Redesigning a minibinder against a probable chorismate mutase

The binder covers a helical surface on a probable chorismate mutase from Rhodococcus, where methionine and leucine side chains lie among arginines and other polar residues. The binder itself is a helical miniprotein of 65 residues.

Target sequence, which may be one domain of the protein: MTVQLDSPGIDTQGTASAAEAELGTLFAQVQELDAQILDVIKRRAELAQRIGAVAKESGASREAQAEEMAVLDRFGELGADGNTLAMTLLRLGRTRRG

Starting binder sequence: MSELDKEMLKEFRELGKKVGSDKEFKKVALKYMELMPPDDDESYDIFLDGIEIFLETREAARKQQ

At the outset, the binder's second helix places Phe25 against target Leu72, pairs Lys26 with target Asp73, and lays Met33 across target Gln65, Ala66 and Met69. The loop that follows reaches target Lys56, Ser61 and Arg62. From the binder's third helix, Tyr44, Phe47, Leu48, Ile51 and Leu55 cover the area around target Met69 and Met87, while binder Asp49 and Glu52 form salt bridges with target Arg91.

All structures and outcomes described here are computed predictions, and none has been measured in an experiment. Each variant introduces mutations into the working design, meaning the best binder so far, and is compared with it.

1. Leu55→Phe scores above the starting design. In the third helix, the leucine lies against target Asn83 and Met87; the phenylalanine keeps Asn83 and reaches target Leu72, while binder Glu52 picks up contact with Met87. The larger ring probably spans this partly nonpolar surface more fully. Phe55 enters the working design.

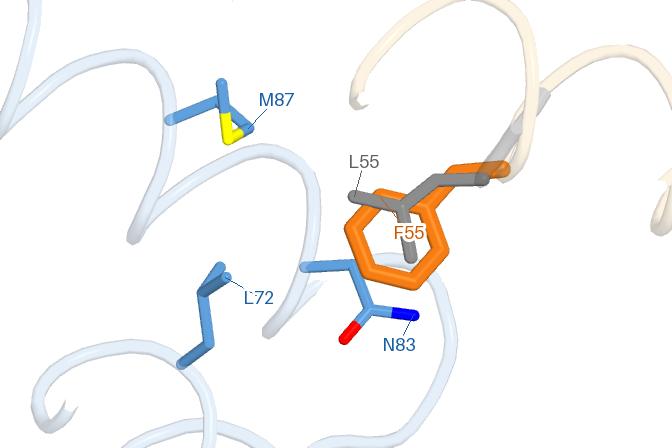
Leu55→Phe, with the old side chain in gray, the new one in orange, and target Leu72, Asn83 and Met87 in blue. Throughout, dashed lines are the polar contacts of just the one model drawn; the text counts only contacts that most of the models share.

2. With Leu48→Glu, computed binding goes down sharply. Leu48, in the third helix, rests on target Met87 and Arg91, whereas the glutamate variant cannot be placed on the target with confidence. A likely cause is the cost of drawing a charged group out of water into a site suited to a hydrocarbon side chain. Leu48 stays.

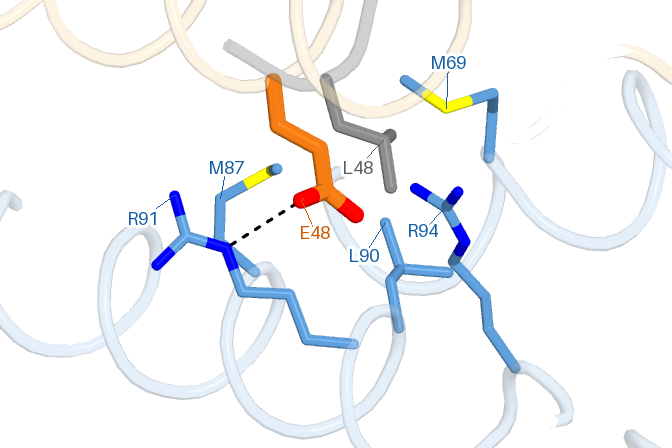
Leu48→Glu beside target Met69, Met87, Leu90, Arg91 and Arg94.

3. Asp49→Gln leaves the score essentially level. The aspartate, also in the third helix, forms a salt bridge with target Arg91, which the neutral glutamine only grazes. This ion pair seems to contribute little, perhaps because binder Glu52 also pairs with that arginine. The mutation is not adopted.

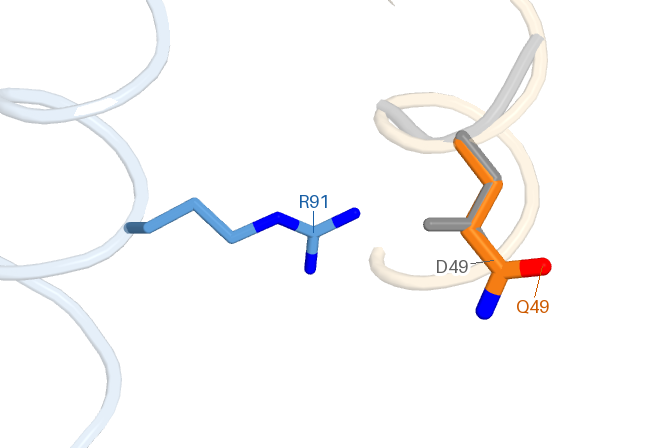
Asp49→Gln beside target Arg91.

4. The variant combining Glu34→Asp and Asp41→Leu is far inferior by the score. In the second helix, Asp34 turns a glancing contact with target Arg62 into a salt bridge. Early in the third helix, however, Leu41 gives up both the salt bridge and the backbone hydrogen bond that Asp41 makes with target Arg94. That loss is the more plausible cause, although neither mutation is tested alone. Both are discarded.

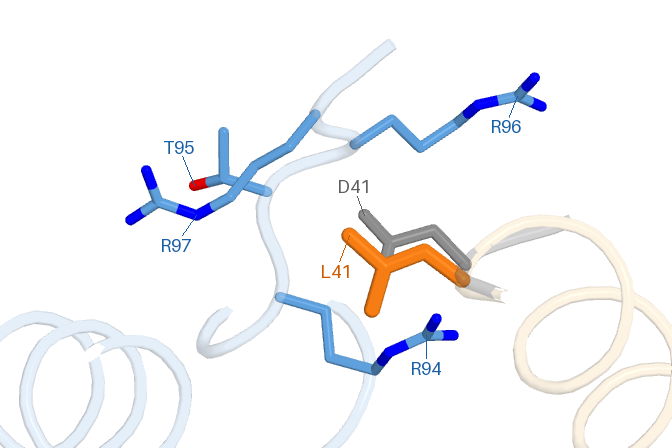
Asp41→Leu with target Arg94, Thr95, Arg96 and Arg97.

5. Ala29→Ile and Met33→Leu are made together in the second helix, and computed binding goes up. Ala29 has no lasting contact, but the longer isoleucine reaches target Met69. Leu33 stays against target Gln65 and Ala66, though in this model it lacks the methionine's contact with Met69 and its backbone hydrogen bond to target Arg62. Binder Glu59 also leaves target Ala80. The two branched side chains may cover the patch better than one flexible methionine, and they are carried forward as a pair.

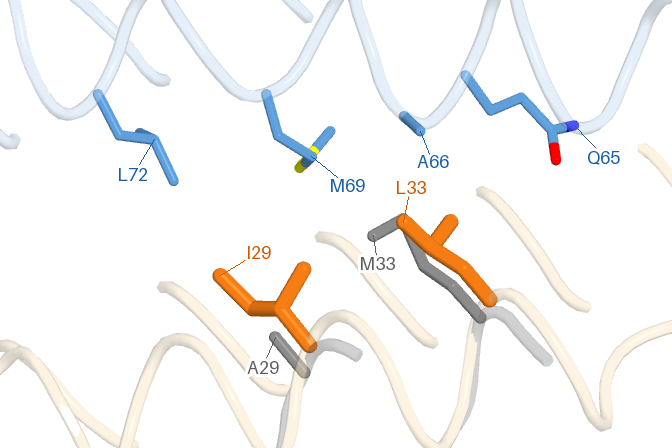
Ala29→Ile and Met33→Leu near target Gln65, Ala66, Met69 and Leu72.

6. Pro38→Tyr with Asp41→Glu scores below the working design. In the loop, the proline's backbone hydrogen bond to target Gln65 gives way to tyrosine hydrogen bonds with the backbone of target Gly59, Ala60 and Ser61, plus packing against Gly59 and Arg62. Glu41 keeps the backbone hydrogen bond to target Arg94 but loses the salt bridge. That loss, or a looser loop without proline, may outweigh the added contacts. Neither mutation is kept.

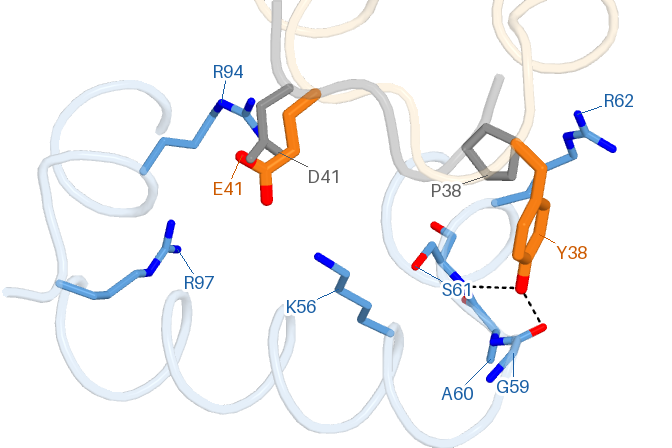
Pro38→Tyr and Asp41→Glu with target Gly59, Ala60, Ser61, Arg62 and Arg94.

7. Asp5→Glu together with Met36→Leu is superior by the score. Position 5, in the first helix, has no stable contact with the target in either form. In the loop, Leu36 makes a backbone hydrogen bond to target Arg62, which Met36 makes in the starting design but no longer holds in the working design. Leucine may help settle the loop, but the effects of the two mutations cannot be separated. Both join the working design.

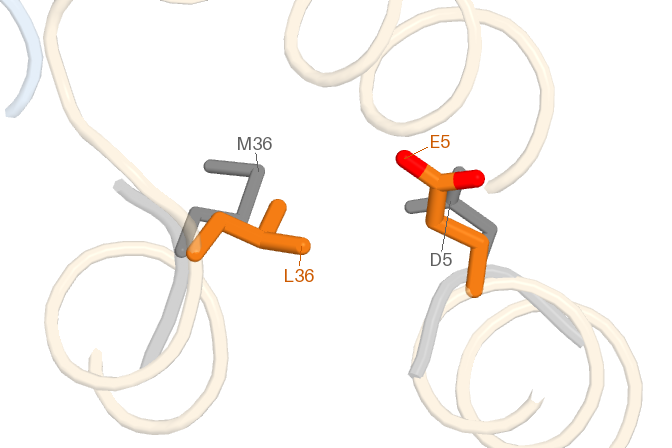
Asp5→Glu and Met36→Leu, with no target residue near enough to be drawn.

8. For Tyr44→Trp, computed binding goes down. Either ring at this third-helix position lies against target Gln65, Met69 and Arg94, but only the tyrosine forms a hydrogen bond with target Glu68. Binder Asp41 and Asp45 also lose their salt bridges to Arg94, and Asp41 its backbone hydrogen bond. The bulkier indole, which has no hydroxyl, appears to disturb the surrounding polar network. Tyr44 is retained.

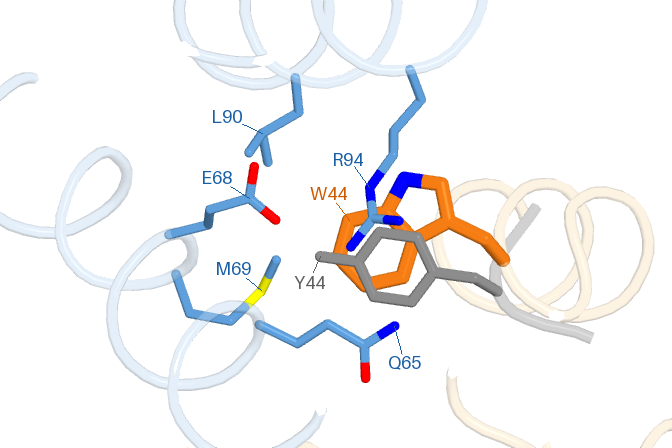
Tyr44→Trp among target Gln65, Glu68, Met69, Leu90 and Arg94.

9. The pair Lys26→Leu and Tyr44→Ser scores far below the working design. Leu26 cannot replace the lysine's salt bridge from the second helix to target Asp73. The small serine hydrogen-bonds to target Gln65 and Arg94, but forfeits the ring's packing and the bond to target Glu68. Binder Ile29 also loses target Met69, and binder Asp41 loses Arg94. Damage at both sites probably contributes, and the variant is set aside.

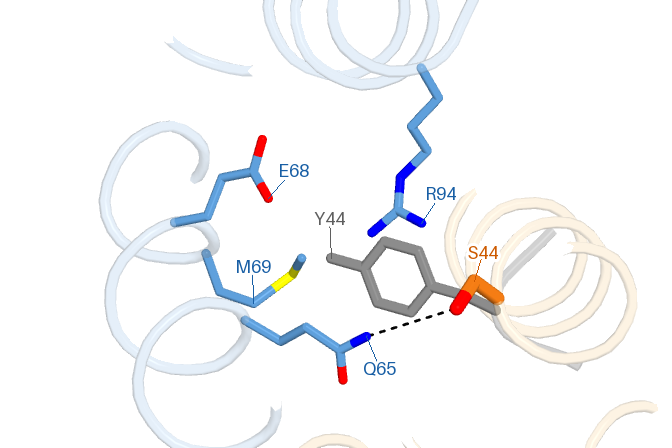
Tyr44→Ser with target Gln65, Glu68, Met69 and Arg94.

10. Ala61→Val scores about the same as the working design. Near the end of the third helix, neither side chain makes a persistent contact with the target, so the added bulk presumably has nothing to act on. Alanine remains.

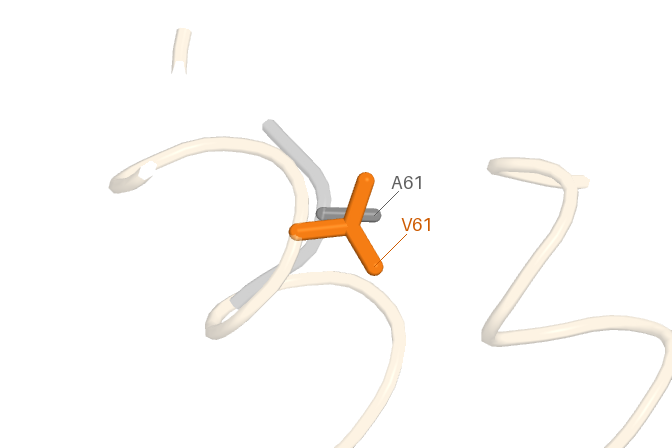
Ala61→Val, with no target residue close enough to appear.

11. Ile51→Tyr is far inferior by the score. Like the isoleucine, the tyrosine meets target Leu72 and Met87 from the third helix, and it adds a hydrogen bond to the backbone of target Asn83. These contacts do not explain the drop, though the long ring may fit poorly where a compact side chain sits well. Ile51 is kept.

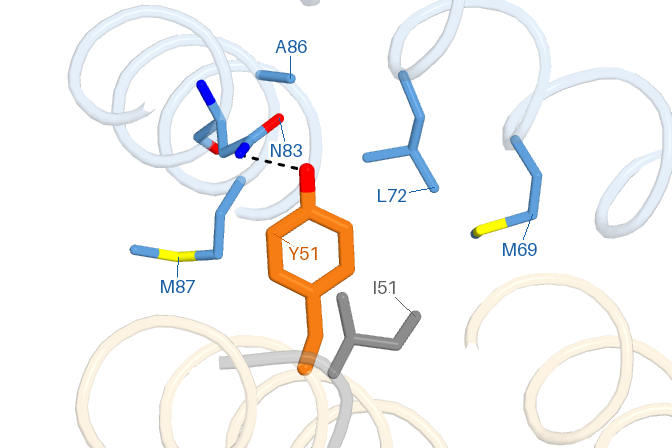
Ile51→Tyr near target Met69, Leu72, Asn83, Ala86 and Met87.

12. When Tyr44→Glu is combined with Phe55→Gln, computed binding goes down steeply. Glu44 forms a salt bridge with target Arg94 but no longer engages target Gln65, Glu68 or Met69. Gln55 retains target Asn83 and loses Leu72 and Met87. Binder Phe25 and Ile51 also part from target Leu72, and binder Ile29 from target Met69. Exchanging both rings for polar side chains seems to loosen the nonpolar center of the interface, and neither change is adopted.

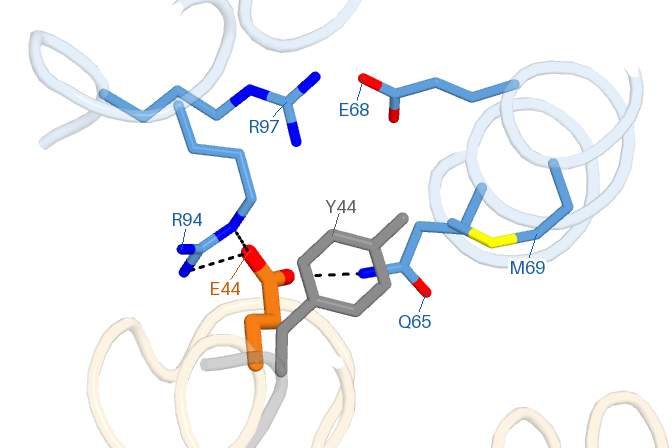
Tyr44→Glu with target Gln65, Glu68, Met69, Arg94 and Arg97.

13. Ile51→Lys scores far below the working design. The isoleucine sits against target Leu72 and Met87, and with lysine there is no reliable model of the complex. As with the glutamate at position 48, a charge facing nonpolar side chains is the probable difficulty. The working design is unchanged.

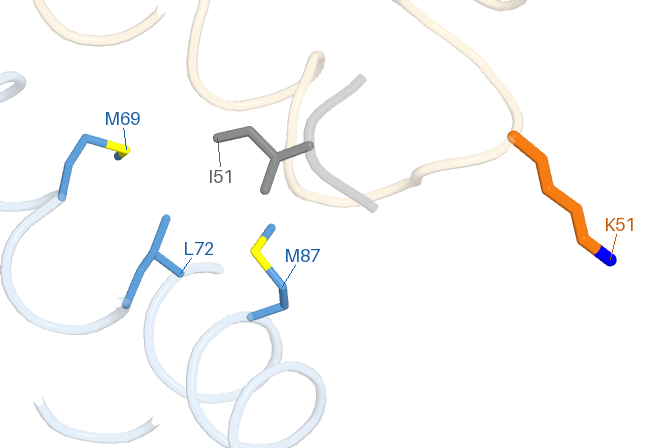
Ile51→Lys, overlaid on the earlier design's pose, with target Met69, Leu72 and Met87.

14. The variant carrying Phe55→Leu and Glu56→Arg is inferior by the score. Leu55 touches target Asn83 and Met87 but falls short of Leu72, while neighboring binder position 56 has no regular contact before or after. Binder Ile51 also loses target Leu72, and binder Glu52 loses target Met87. The result mirrors variant 1, which suggests that removing the ring is the main cause. Phe55 and Glu56 stay.

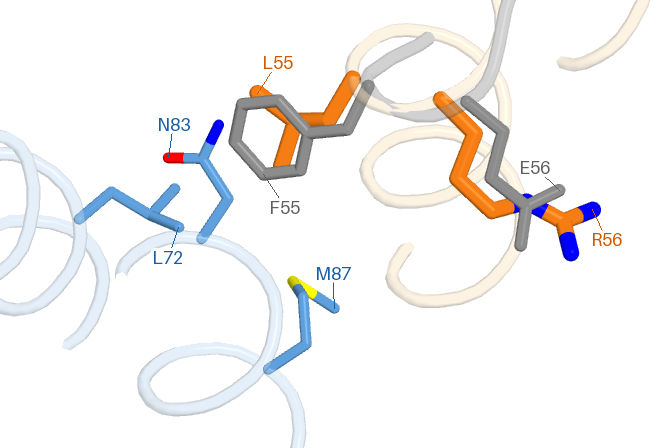
Phe55→Leu and Glu56→Arg with target Leu72, Asn83 and Met87.

15. With Tyr44→Leu and Glu52→Ile, computed binding goes down by a wide margin. Leu44 still meets target Gln65 and Arg94, but misses Met69 and cannot hydrogen-bond to Glu68. Farther along the third helix, Ile52 preserves contact with target Met87 but loses the salt bridge to target Arg91. Binder Pro38 also loses its backbone hydrogen bond to target Gln65. Each mutation removes a polar interaction, so either or both may be responsible, and neither is kept.

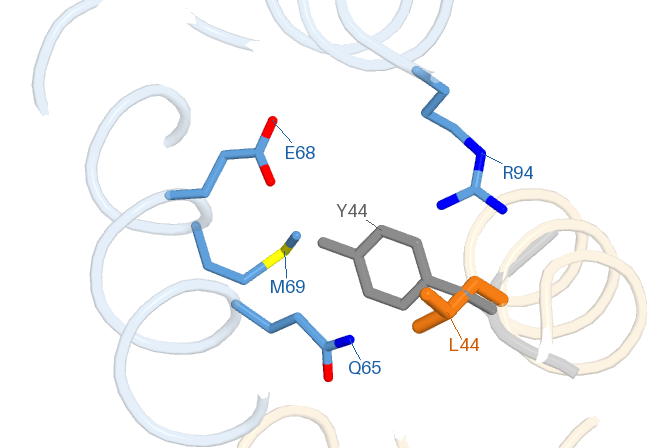
Tyr44→Leu beside target Gln65, Glu68, Met69 and Arg94.

16. Leu33→Phe with Tyr44→Trp scores far below the working design. Leu33 by now has a backbone hydrogen bond to target Arg62 as well as contacts with target Gln65 and Ala66; phenylalanine keeps these and adds packing against Arg62. Trp44 again lacks the bond to target Glu68. Along the second helix, binder Phe25, Ile29 and Glu34 lose target Leu72, Met69 and Arg62, respectively. The drop is larger than for Trp44 alone, suggesting that the two large rings together displace that helix. Both are rejected.

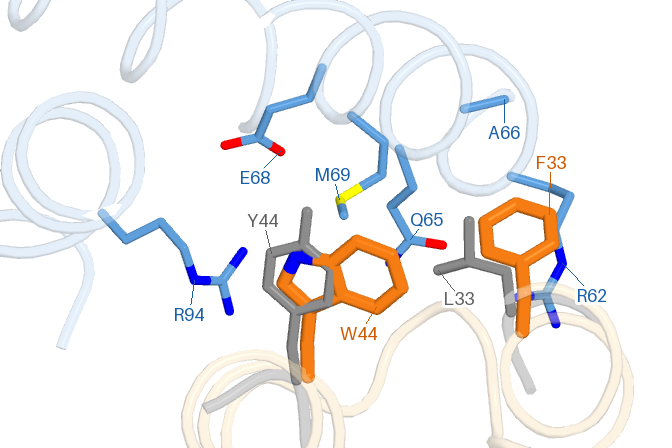
Leu33→Phe and Tyr44→Trp with target Arg62, Gln65, Ala66, Glu68, Met69 and Arg94.

The best design overall is variant 7, which carries Asp5→Glu, Ala29→Ile, Met33→Leu, Met36→Leu and Leu55→Phe. It scores far above the starting design, and its interface is predicted with confidence.

Final binder sequence: MSELEKEMLKEFRELGKKVGSDKEFKKVILKYLELLPPDDDESYDIFLDGIEIFFETREAARKQQ

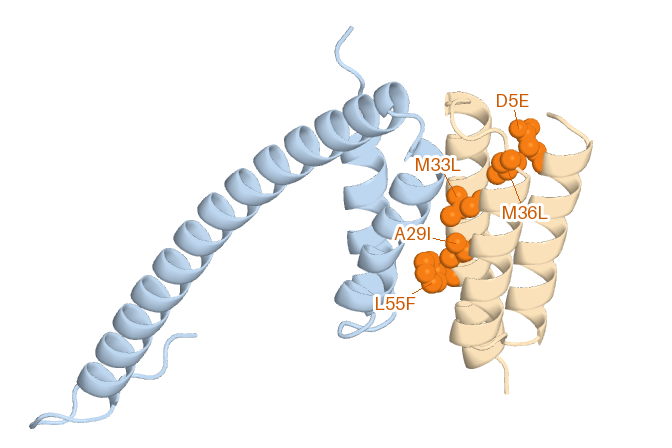
The whole final complex, with the target in pale blue, the binder in pale orange, and the side chains that differ from the start as orange spheres.

Against this target, the predictions favor closely fitted nonpolar side chains over target Met69, Leu72 and Met87. The binder supplies Phe25, Ile29, Phe47, Leu48, Ile51 and Phe55, although positions 25 and 47 are never varied. Phenylalanine in place of leucine at 55 is the only gain traced to a single mutation; Ile29 with Leu33, and Leu36 with Glu5, are favored as pairs. At binder position 44 the predictions favor tyrosine, which combines ring packing with a hydrogen bond to target Glu68. Every variant replacing it scores lower, though only tryptophan is tested alone.

Around this center, the favored design sets binder Asp41 and Asp45 against target Arg94, binder Glu52 against target Arg91, and binder Lys26 against target Asp73, with backbone hydrogen bonds to target Arg62. The charge at binder position 49 appears dispensable, and alanine and valine serve about equally at 61. The predictions argue against charged side chains at 48 or 51, larger rings at 44, tyrosine at 51, and combinations that break the salt bridge from Asp41, even when they offer new contacts in exchange.